A cysteine set among hydrophobic helical residues is the most distinctive feature of this site on the target, a STAS domain-containing protein from Planctomycetota. The binder is a 79-residue miniprotein with three helices. All structures and outcomes here are model predictions, not experimental results.

Target sequence: MSETEQTDTRTWQPSDGVLVITLPRHTPNGEALELAGEMAHTQPQRHVIVDFSRTQVMTSSMLSQLMVMERQLDAHDKKLILCSVPDNILRMFTCVGLRSLFLFAENQKAALESLGGARCKTGSV

Starting binder: QSPYEFYMEIIKQFLDLAKNVDTSDLTDDEKKLFEGLKKALEKVAKELEERGESEEEFRKIIRAFLKKMDKFLEKFMNQ

In silico complex, binder last:
């Protein structure tokens, strides 16, 4: 059905407690829903970093799924961090009043550091 | 914790956050779009309260809201 769908969303786990999702260059309306479905299926036991470095657009589906993700992660004391967000999208977040709902980082490295992958934590569950 | 209740809470959170935004840095066009956003959020919240427990109505209401949001978001996307 969707064999020609341009999906290049990438996921990887830099550690057992963190999932990184890199959004595709072109995110059609269905892609953000698929990301939310994957999060719900895997149970929110991980911090999530969403990387915008390859995308210049935000759709309402993406925005809604980010809000769903944030609530689900927050309910389990996990963080959602958006990184490498282009200025036009940051302005959108400001203008709709959602800038304070999300955590932002300059890039994946900064996001990982903010999650306490630094020197203060050694053991984990 | 039906999907309907979950989305209702998210839309209300969005509306509450939108009411507190500082609009002093927005252009006149952005301010008009923002006011339209607040009205759309109020409308979708009311429609969900009235008809959102029906799965068919829930999907229809959310789909219509997302289409409106796409038009709003396009104003911030640099062509």
């Amino acid at each position: 059905m969707s064999e020609t769908e341009q999906t290049d969303t990438r996921t990887w786990q830099p550690s057992d407690g963190v999932l990184v999702i890199t959004l595709p260059r072109h995110t059609p309306n269905g892609e953000a829903l698929e990301l939310a479905g994957e999060m719900a299926h895997t149970q929110p036991q991980r911090h999530v970093i969403v990387d915008f470095s390859r995308t210049q657009v935000m759709t309402s589906s993406m925005l809604s799924q980010l809000m769903v993700m944030e609530r689900q992660l927050d309910a389990h004391d996990k963080k959602l961090i958006l990184c490498s967000v282009p200025d036009n999208i940051l302005r959108m977040f400001t203008c709709v009043g959602l800038r304070s709902l999300f955590l932002f980082a300059e890039n994946q490295k900064a996001a990982l550091e903010s999650l306490g992958g630094a020197r203060c934590k050694t053991g984990s569950v | 914790q039906s999907p309907y209740e979950f989305y209702m809470e998210i839309i209300k959170q969005f509306l509450d956050l939108a009411k507190n935004v500082d609009t002093s840095d927005l252009t006149d066009d952005e301010k008009k779009l923002f006011e339209g956003l607040k009205k759309a959020l109020e409308k979708v919240a009311k429609e969900l309260e009235e008809r959102g427990e029906s799965e068919e109505e829930f999907r229809k209401i959310i789909r219509a809201f997302l289409k409106k949001m796409d038009k709003f978001l396009e104003k911030f996307m640099n062509q």

At the start, binder helix 1 lies against target Met67, Val68, Arg71 and Leu101. The following loop and helix 2 meet the target's cysteine, Cys95, and its neighbor Val96, while helix 3 reaches target Met58, Ser60 and Met92. Substitutions are always in the binder, and each variant is built on the best design so far, called the parent sequence.

## Variant 1

Following Ile10 to Met, Leu17 to Asp and Phe76 to Met, predicted binding is greatly reduced. Met10 keeps target Met67 but trades Val68 for Ser64. Asp17 only grazes target Leu101, where leucine packed, and Met76 gives up target Arg91. A carboxylate beside a hydrophobic patch is plausibly costly, though the three effects cannot be separated.

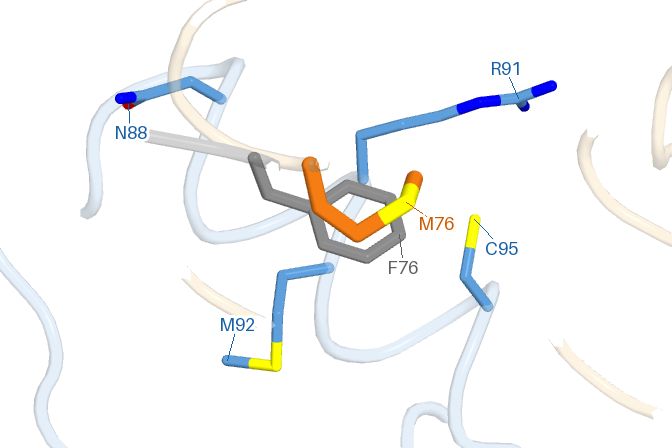
Phe76 to Met beside target Arg91, Met92 and Cys95, with the old side chain gray, the new one orange and target residues blue. Only one of the repeated predictions is pictured each time, with dashes for its possible hydrogen bonds; some don't hold up in repeat predictions, and the text doesn't count them.

## Variant 2

Modeling suggests that Leu26 to Trp with Leu73 to Lys greatly loosens binding. In the parent sequence, Leu26 touches target Cys95, and Leu73 fits against target Met58, Thr59, Ser60 and Met92. The variant cannot be placed reliably, so its contacts are unknown. A buried charge on helix 3 or excess bulk in the loop could be responsible.

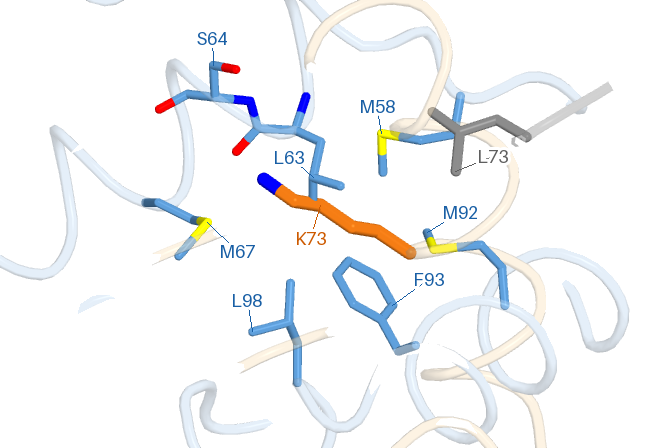
Leu73 to Lys, laid onto the parent's pose, near target Met58, Leu63, Met92 and Phe93.

## Variant 3

When introduced together, Glu9 to Pro, Leu17 to Arg and Met77 to Gln improve predicted binding. Pro9 still touches target Arg71, without the former salt bridge. Arg17 retains target Leu101 and adds packing on Leu98 and a hydrogen bond to Ser100. Gln77 leaves target Val57 and Ile89, meets Met92 and hydrogen-bonds to the Met58 backbone.

Arginine and glutamine can both pack with their stems and bond with their tips, which may suit these edges of the site. All three substitutions are carried forward.

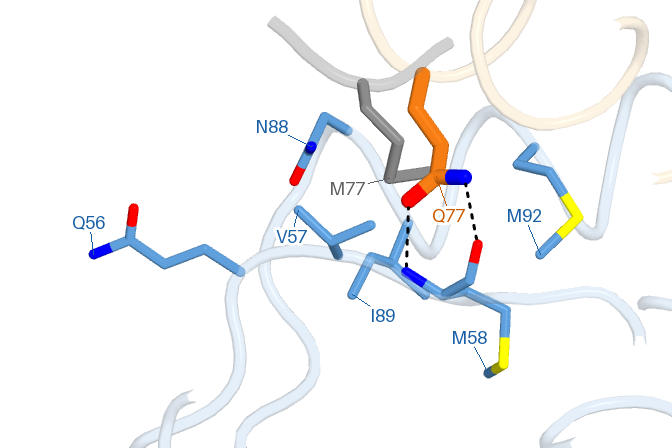
Met77 to Gln among target Val57, Met58, Ile89 and Met92.

## Variant 4

For Phe6 to Met with Gln77 to Phe, the computed binding verdict is favorable. Met6 only brushes target Val68, on which the ring rested. Phe77 forfeits the hydrogen bond to target Met58 but spreads across Met58, Asn88, Ile89 and Met92. Broader packing may repay the lost bond, although position 6 could also contribute. Both substitutions enter the parent sequence.

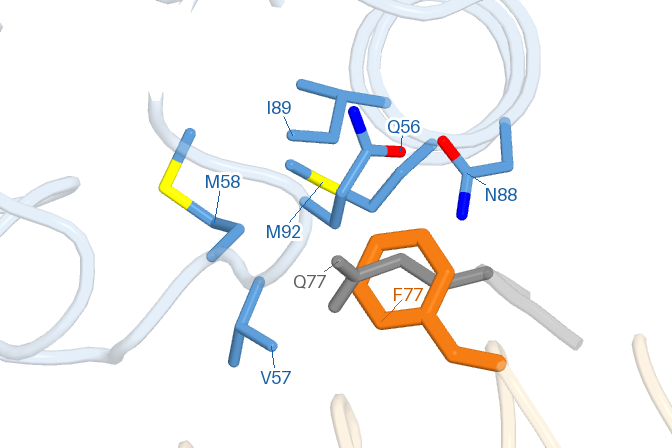
Gln77 to Phe among target Met58, Asn88, Ile89 and Met92.

## Variant 5

The binder carrying Ile62 to Met and Phe76 to His underperforms the parent sequence in predicted binding. Position 62 has no lasting target contact with either side chain. Phe76 covers target Arg91, Met92 and Cys95, whereas His76 holds none of them steadily. The smaller, more polar ring probably suits this largely nonpolar surface less well.

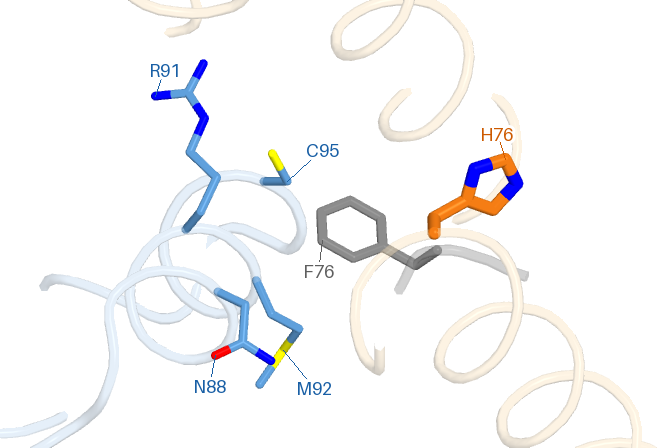
Phe76 to His near target Asn88, Arg91, Met92 and Cys95.

## Variant 6

With Ile10 to Ala, Phe14 to Leu and Leu66 to Met, the variant is expected to bind far less strongly than the parent sequence. Ala10 loses target Val68 and Arg71, and Leu14 loses target Leu63 and Val96. Met66 meets target Ser60 just as leucine did. The likeliest cause is thinner hydrophobic packing, as two side chains on one face of helix 1 shrink together.

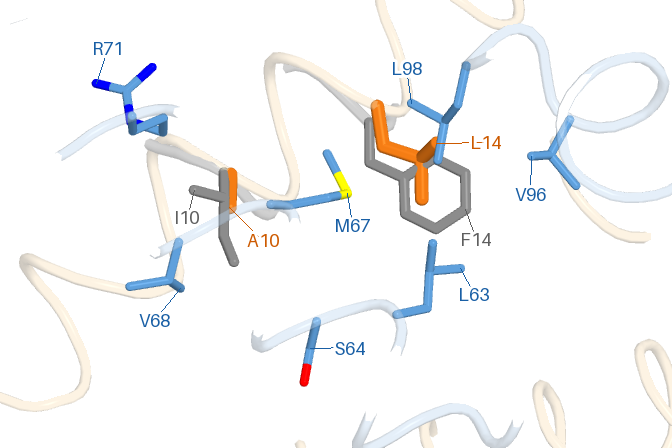
Phe14 to Leu and Ile10 to Ala facing target Leu63, Met67, Val68, Arg71 and Val96.

## Variant 7

After Pro9 to Ser, Gln13 to Thr and Leu37 to Ala, modeled binding falls sharply. Ser9 and Thr13 both hydrogen-bond to target Arg71, replacing packing on target Arg71 and Leu101 respectively. Ala37 no longer reaches target Val96, and binder Val21 loses it too. Exposed hydrogen bonds compete with water and may be poor compensation for uncovering a hydrophobic residue.

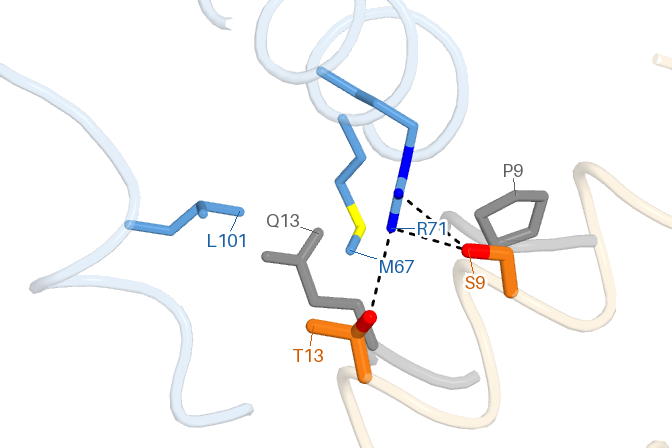
Gln13 to Thr and Pro9 to Ser near target Met67, Arg71 and Leu101.

## Variant 8

The prediction for Ile10 to Lys, Phe14 to Leu and Arg17 to Gln is much looser binding. In the parent sequence, these helix 1 residues span the target from Val68 and Met67 to Ser100 and Leu101. No dependable arrangement emerges for the variant. Lysine would bring charge to a nonpolar patch while the other two side chains get smaller, which may undermine the whole face.

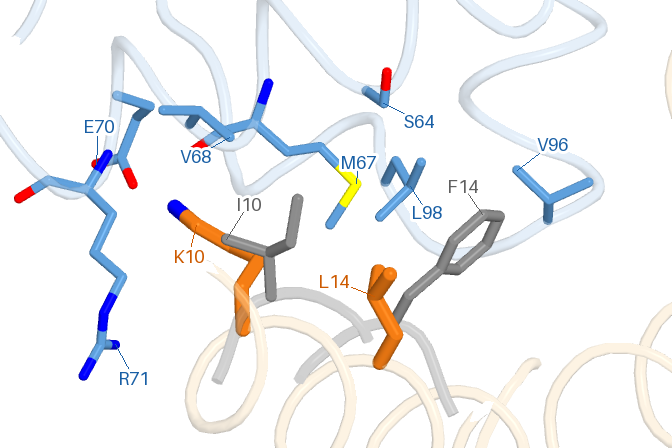
Phe14 to Leu and Ile10 to Lys, laid onto the parent's pose, near target Met67, Val68, Arg71 and Leu98.

## Variant 9

Introducing Phe34 to Leu and Phe77 to Gln improves computed binding. Leu34 only skims target Cys95 and Val96, where the ring pressed on Val96. Gln77 gives up target Asn88 and Ile89 and recovers the Met58 backbone hydrogen bond. Elsewhere, binder Tyr7, Glu30 and Leu73 gain contacts with target Ser64, Cys95 and Leu63 respectively.

The opposite exchange at position 77 accompanied a gain in variant 4, so glutamine is not clearly superior. The smaller residue at 34 may instead let the binder settle differently. Both substitutions are carried forward.

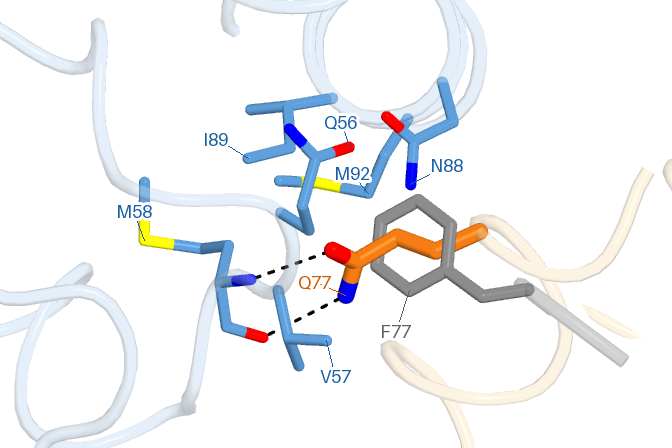
Phe77 to Gln among target Met58, Asn88, Ile89 and Met92.

## Variant 10

For Tyr7 to Phe with Leu66 to Arg, the predicted verdict is neutral. Phe7 eases away from target Ser64, while Arg66 forms a hydrogen bond to it. Position 66 stops packing on target Ser60 but keeps its backbone hydrogen bond there, which needs no particular side chain. These small changes may cancel, and the parent sequence stays.

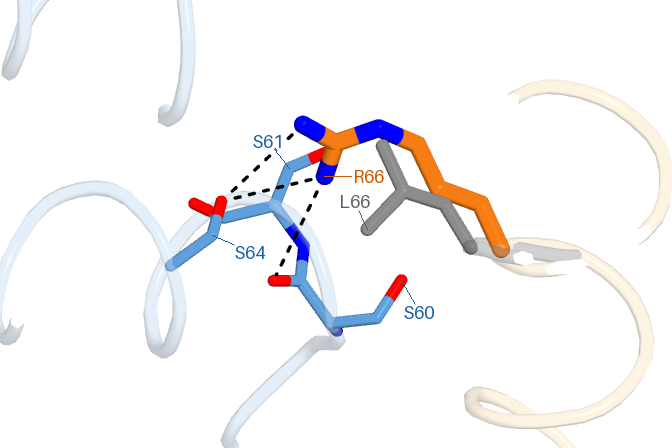
Leu66 to Arg beside target Ser60, Ser61 and Ser64.

## Variant 11

Carrying Gln1 to Val and Leu37 to Phe, the binder falls far behind the parent sequence in modeled binding. Val1 loses only a glancing contact with target Gln72, Phe37 touches target Val96 as leucine did, and binder Ile10 slips off target Ser64. The contacts do not explain so large a drop, though the ring might crowd the binder's core.

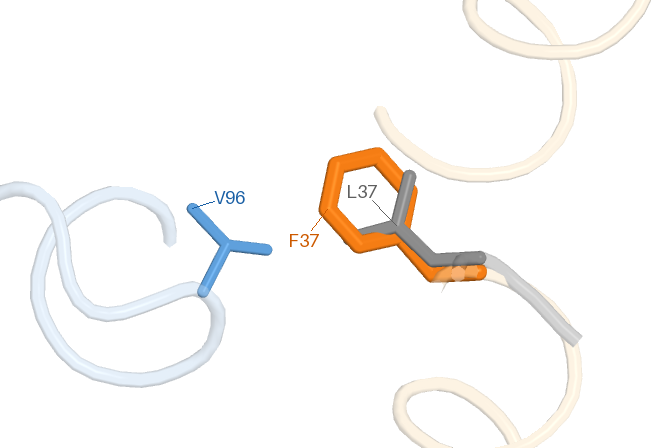
Leu37 to Phe beside target Val96.

## Variant 12

With Ile10 to Val and Leu66 to Arg, the variant is predicted to bind about as strongly as the parent sequence. Val10 drops target Ser64 and Arg71 but holds Met67 and Val68, suggesting that a smaller beta-branched residue suffices. Arg66 keeps the backbone bond to target Ser60 and shifts its packing to Ser61. Neither substitution is kept.

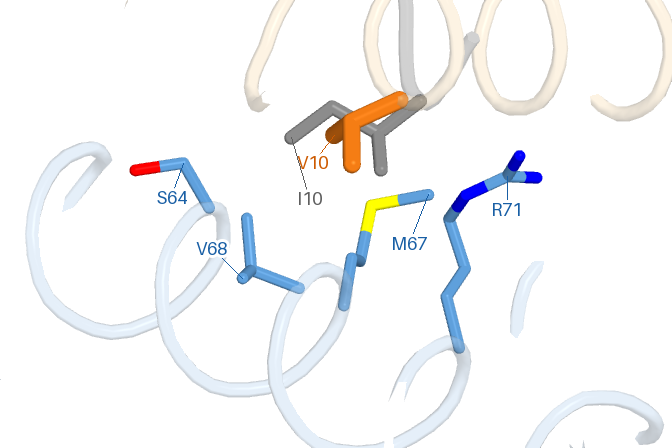
Ile10 to Val facing target Ser64, Met67, Val68 and Arg71.

## Variant 13

Following Arg17 to Tyr, Ala18 to Val and Glu30 to Asp, predicted binding is reduced. Tyr17 covers the same patch as arginine but lacks its hydrogen bonds to target Gly97 and Ser100. Val18 packs more fully on target Val96. The shorter Asp30 loses the salt bridge to target Arg91, and the binder's loop residues Asp25 and Leu26 release target Arg91 and Cys95. The lost polar links seem to outweigh the added packing.

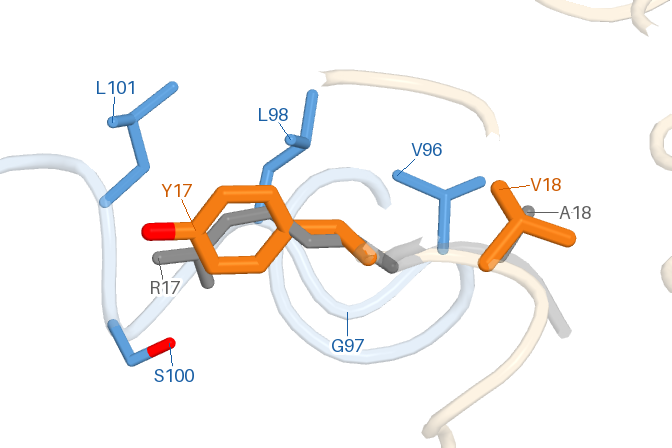
Arg17 to Tyr and Ala18 to Val near target Val96, Gly97, Ser100 and Leu101.

## Variant 14

The modeled complex suggests that Arg17 to Phe, Ala18 to His and Gln77 to Glu greatly loosen binding. Phe17 packs without arginine's hydrogen bonds, although His18 gains one to the backbone of target Val96. Glu77 leaves target Met58 and Met92 for Val57. Unlike glutamine, a charged glutamate side chain cannot donate a hydrogen bond, which may explain the lost link to the target backbone.

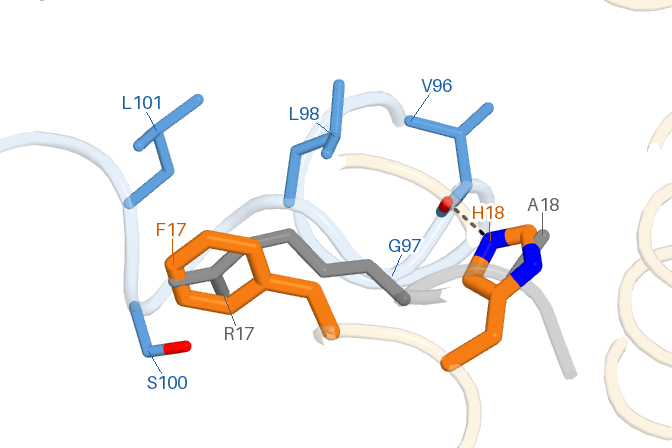
Arg17 to Phe and Ala18 to His near target Val96, Leu98, Ser100 and Leu101.

## Variant 15

Placed in this binder, Ile10 to Leu, Arg17 to Glu and Glu30 to Gly severely impair expected binding. Leu10 retains most of isoleucine's contacts, but Glu17 keeps only target Leu98. Gly30 removes the salt bridge to target Arg91, and the binder loop again lets go of target Arg91 and Cys95. This echo of variant 13 suggests that Glu30 helps position the loop, though both variants also lack Arg17.

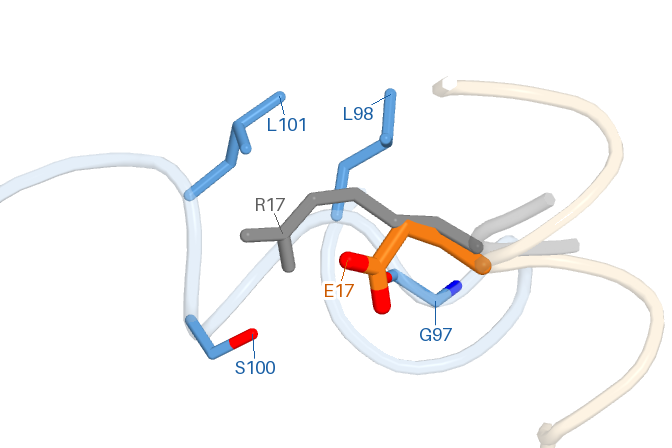
Arg17 to Glu near target Gly97, Leu98, Ser100 and Leu101.

## Variant 16

For Tyr7 to Asn with Phe14 to Tyr, the computed verdict is unfavorable. Asn7 loses target Ser64, and the binder's nearby Pro9 and Ile10 lose target Arg71 and Ser64 respectively. Tyr14 keeps phenylalanine's partners, target Leu63, Met67, Val96 and Leu98. The cost may come from a hydroxyl in these nonpolar surroundings, from a looser start to helix 1, or from both.

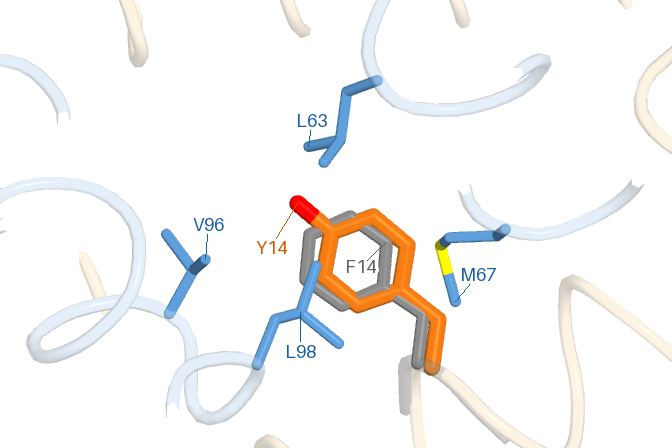
Phe14 to Tyr among target Leu63, Met67, Val96 and Leu98.

## Variant 17

The binder carrying Tyr7 to His and Phe76 to Leu roughly matches the parent sequence in predicted binding. His7 touches target Ser64 more lightly than tyrosine did. Leu76 loses target Val96 but stays on Met92 and Cys95, which histidine at this position did not. Hydrophobic character therefore seems to matter more here than a ring. The parent sequence is unchanged.

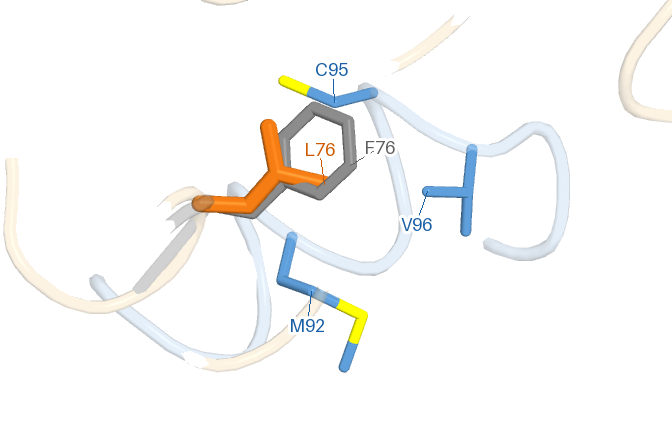
Phe76 to Leu beside target Met92, Cys95 and Val96.

## Variant 18

With Asp29 to Ile and Gln77 to Met, the variant is expected to bind about as strongly as the parent sequence. Position 29 makes no persistent target contact either way. Met77 exchanges the backbone hydrogen bond for wider packing across target Val57, Met58, Asn88, Ile89 and Met92, apparently an even trade. Neither substitution is kept.

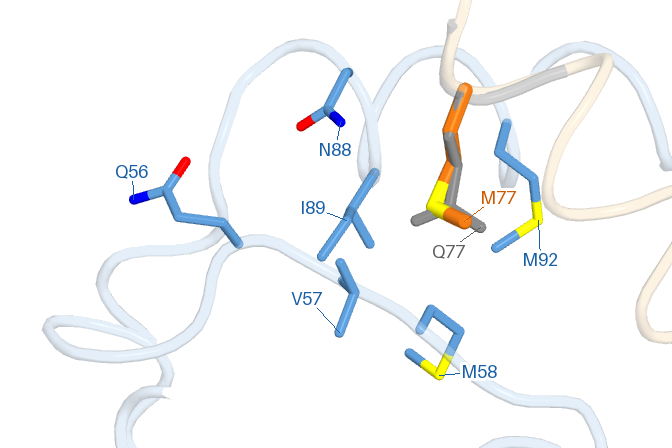
Gln77 to Met among target Val57, Met58, Asn88, Ile89 and Met92.

## What this target wants

The best design is variant 9, predicted to bind far better than the start. It carries Phe6 to Met, Glu9 to Pro, Leu17 to Arg, Phe34 to Leu and Met77 to Gln.

Final binder: QSPYEMYMPIIKQFLDRAKNVDTSDLTDDEKKLLEGLKKALEKVAKELEERGESEEEFRKIIRAFLKKMDKFLEKFQNQ

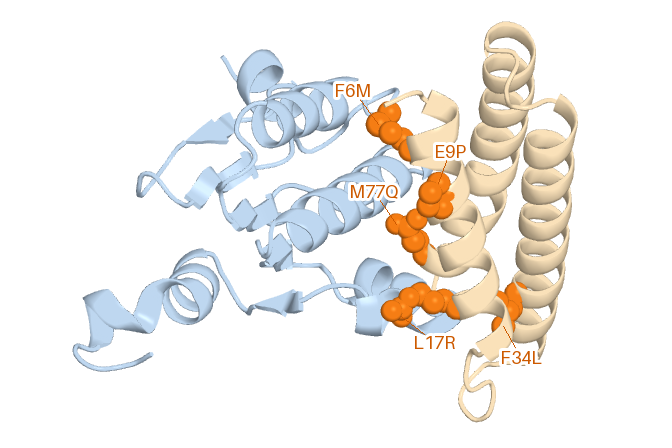
The final complex, with the target pale blue, the binder pale orange and side chains that differ from the start as orange spheres.

Every variant combines substitutions, so preferences at single positions are inferences. The predictions favor a closely fitted hydrophobic center. On helix 1, that means beta-branched Ile or Val at position 10 against target Met67 and Val68, and Phe14 against target Leu63, Met67, Val96 and Leu98. On the other helices, it means Leu37 on target Val96, Leu73 near target Ser60 and Met92, and Phe or Leu at 76 over target Met92 and Cys95.

At the rim, the predictions favor polar side chains with enough reach: Arg17 for target Gly97 and Ser100, and Glu30 for target Arg91. Binder position 77 accepts either glutamine's hydrogen bond to target Met58 or the wider packing of Met or Phe, while positions 7 and 66 tolerate some variety.

Designs fare worse in the predictions when they carry lysine at 10 or 73, an acidic residue at 17 or 77, a more polar ring at 14 or 76, Ala at 10 with Leu at 14, or a marked size change at 37.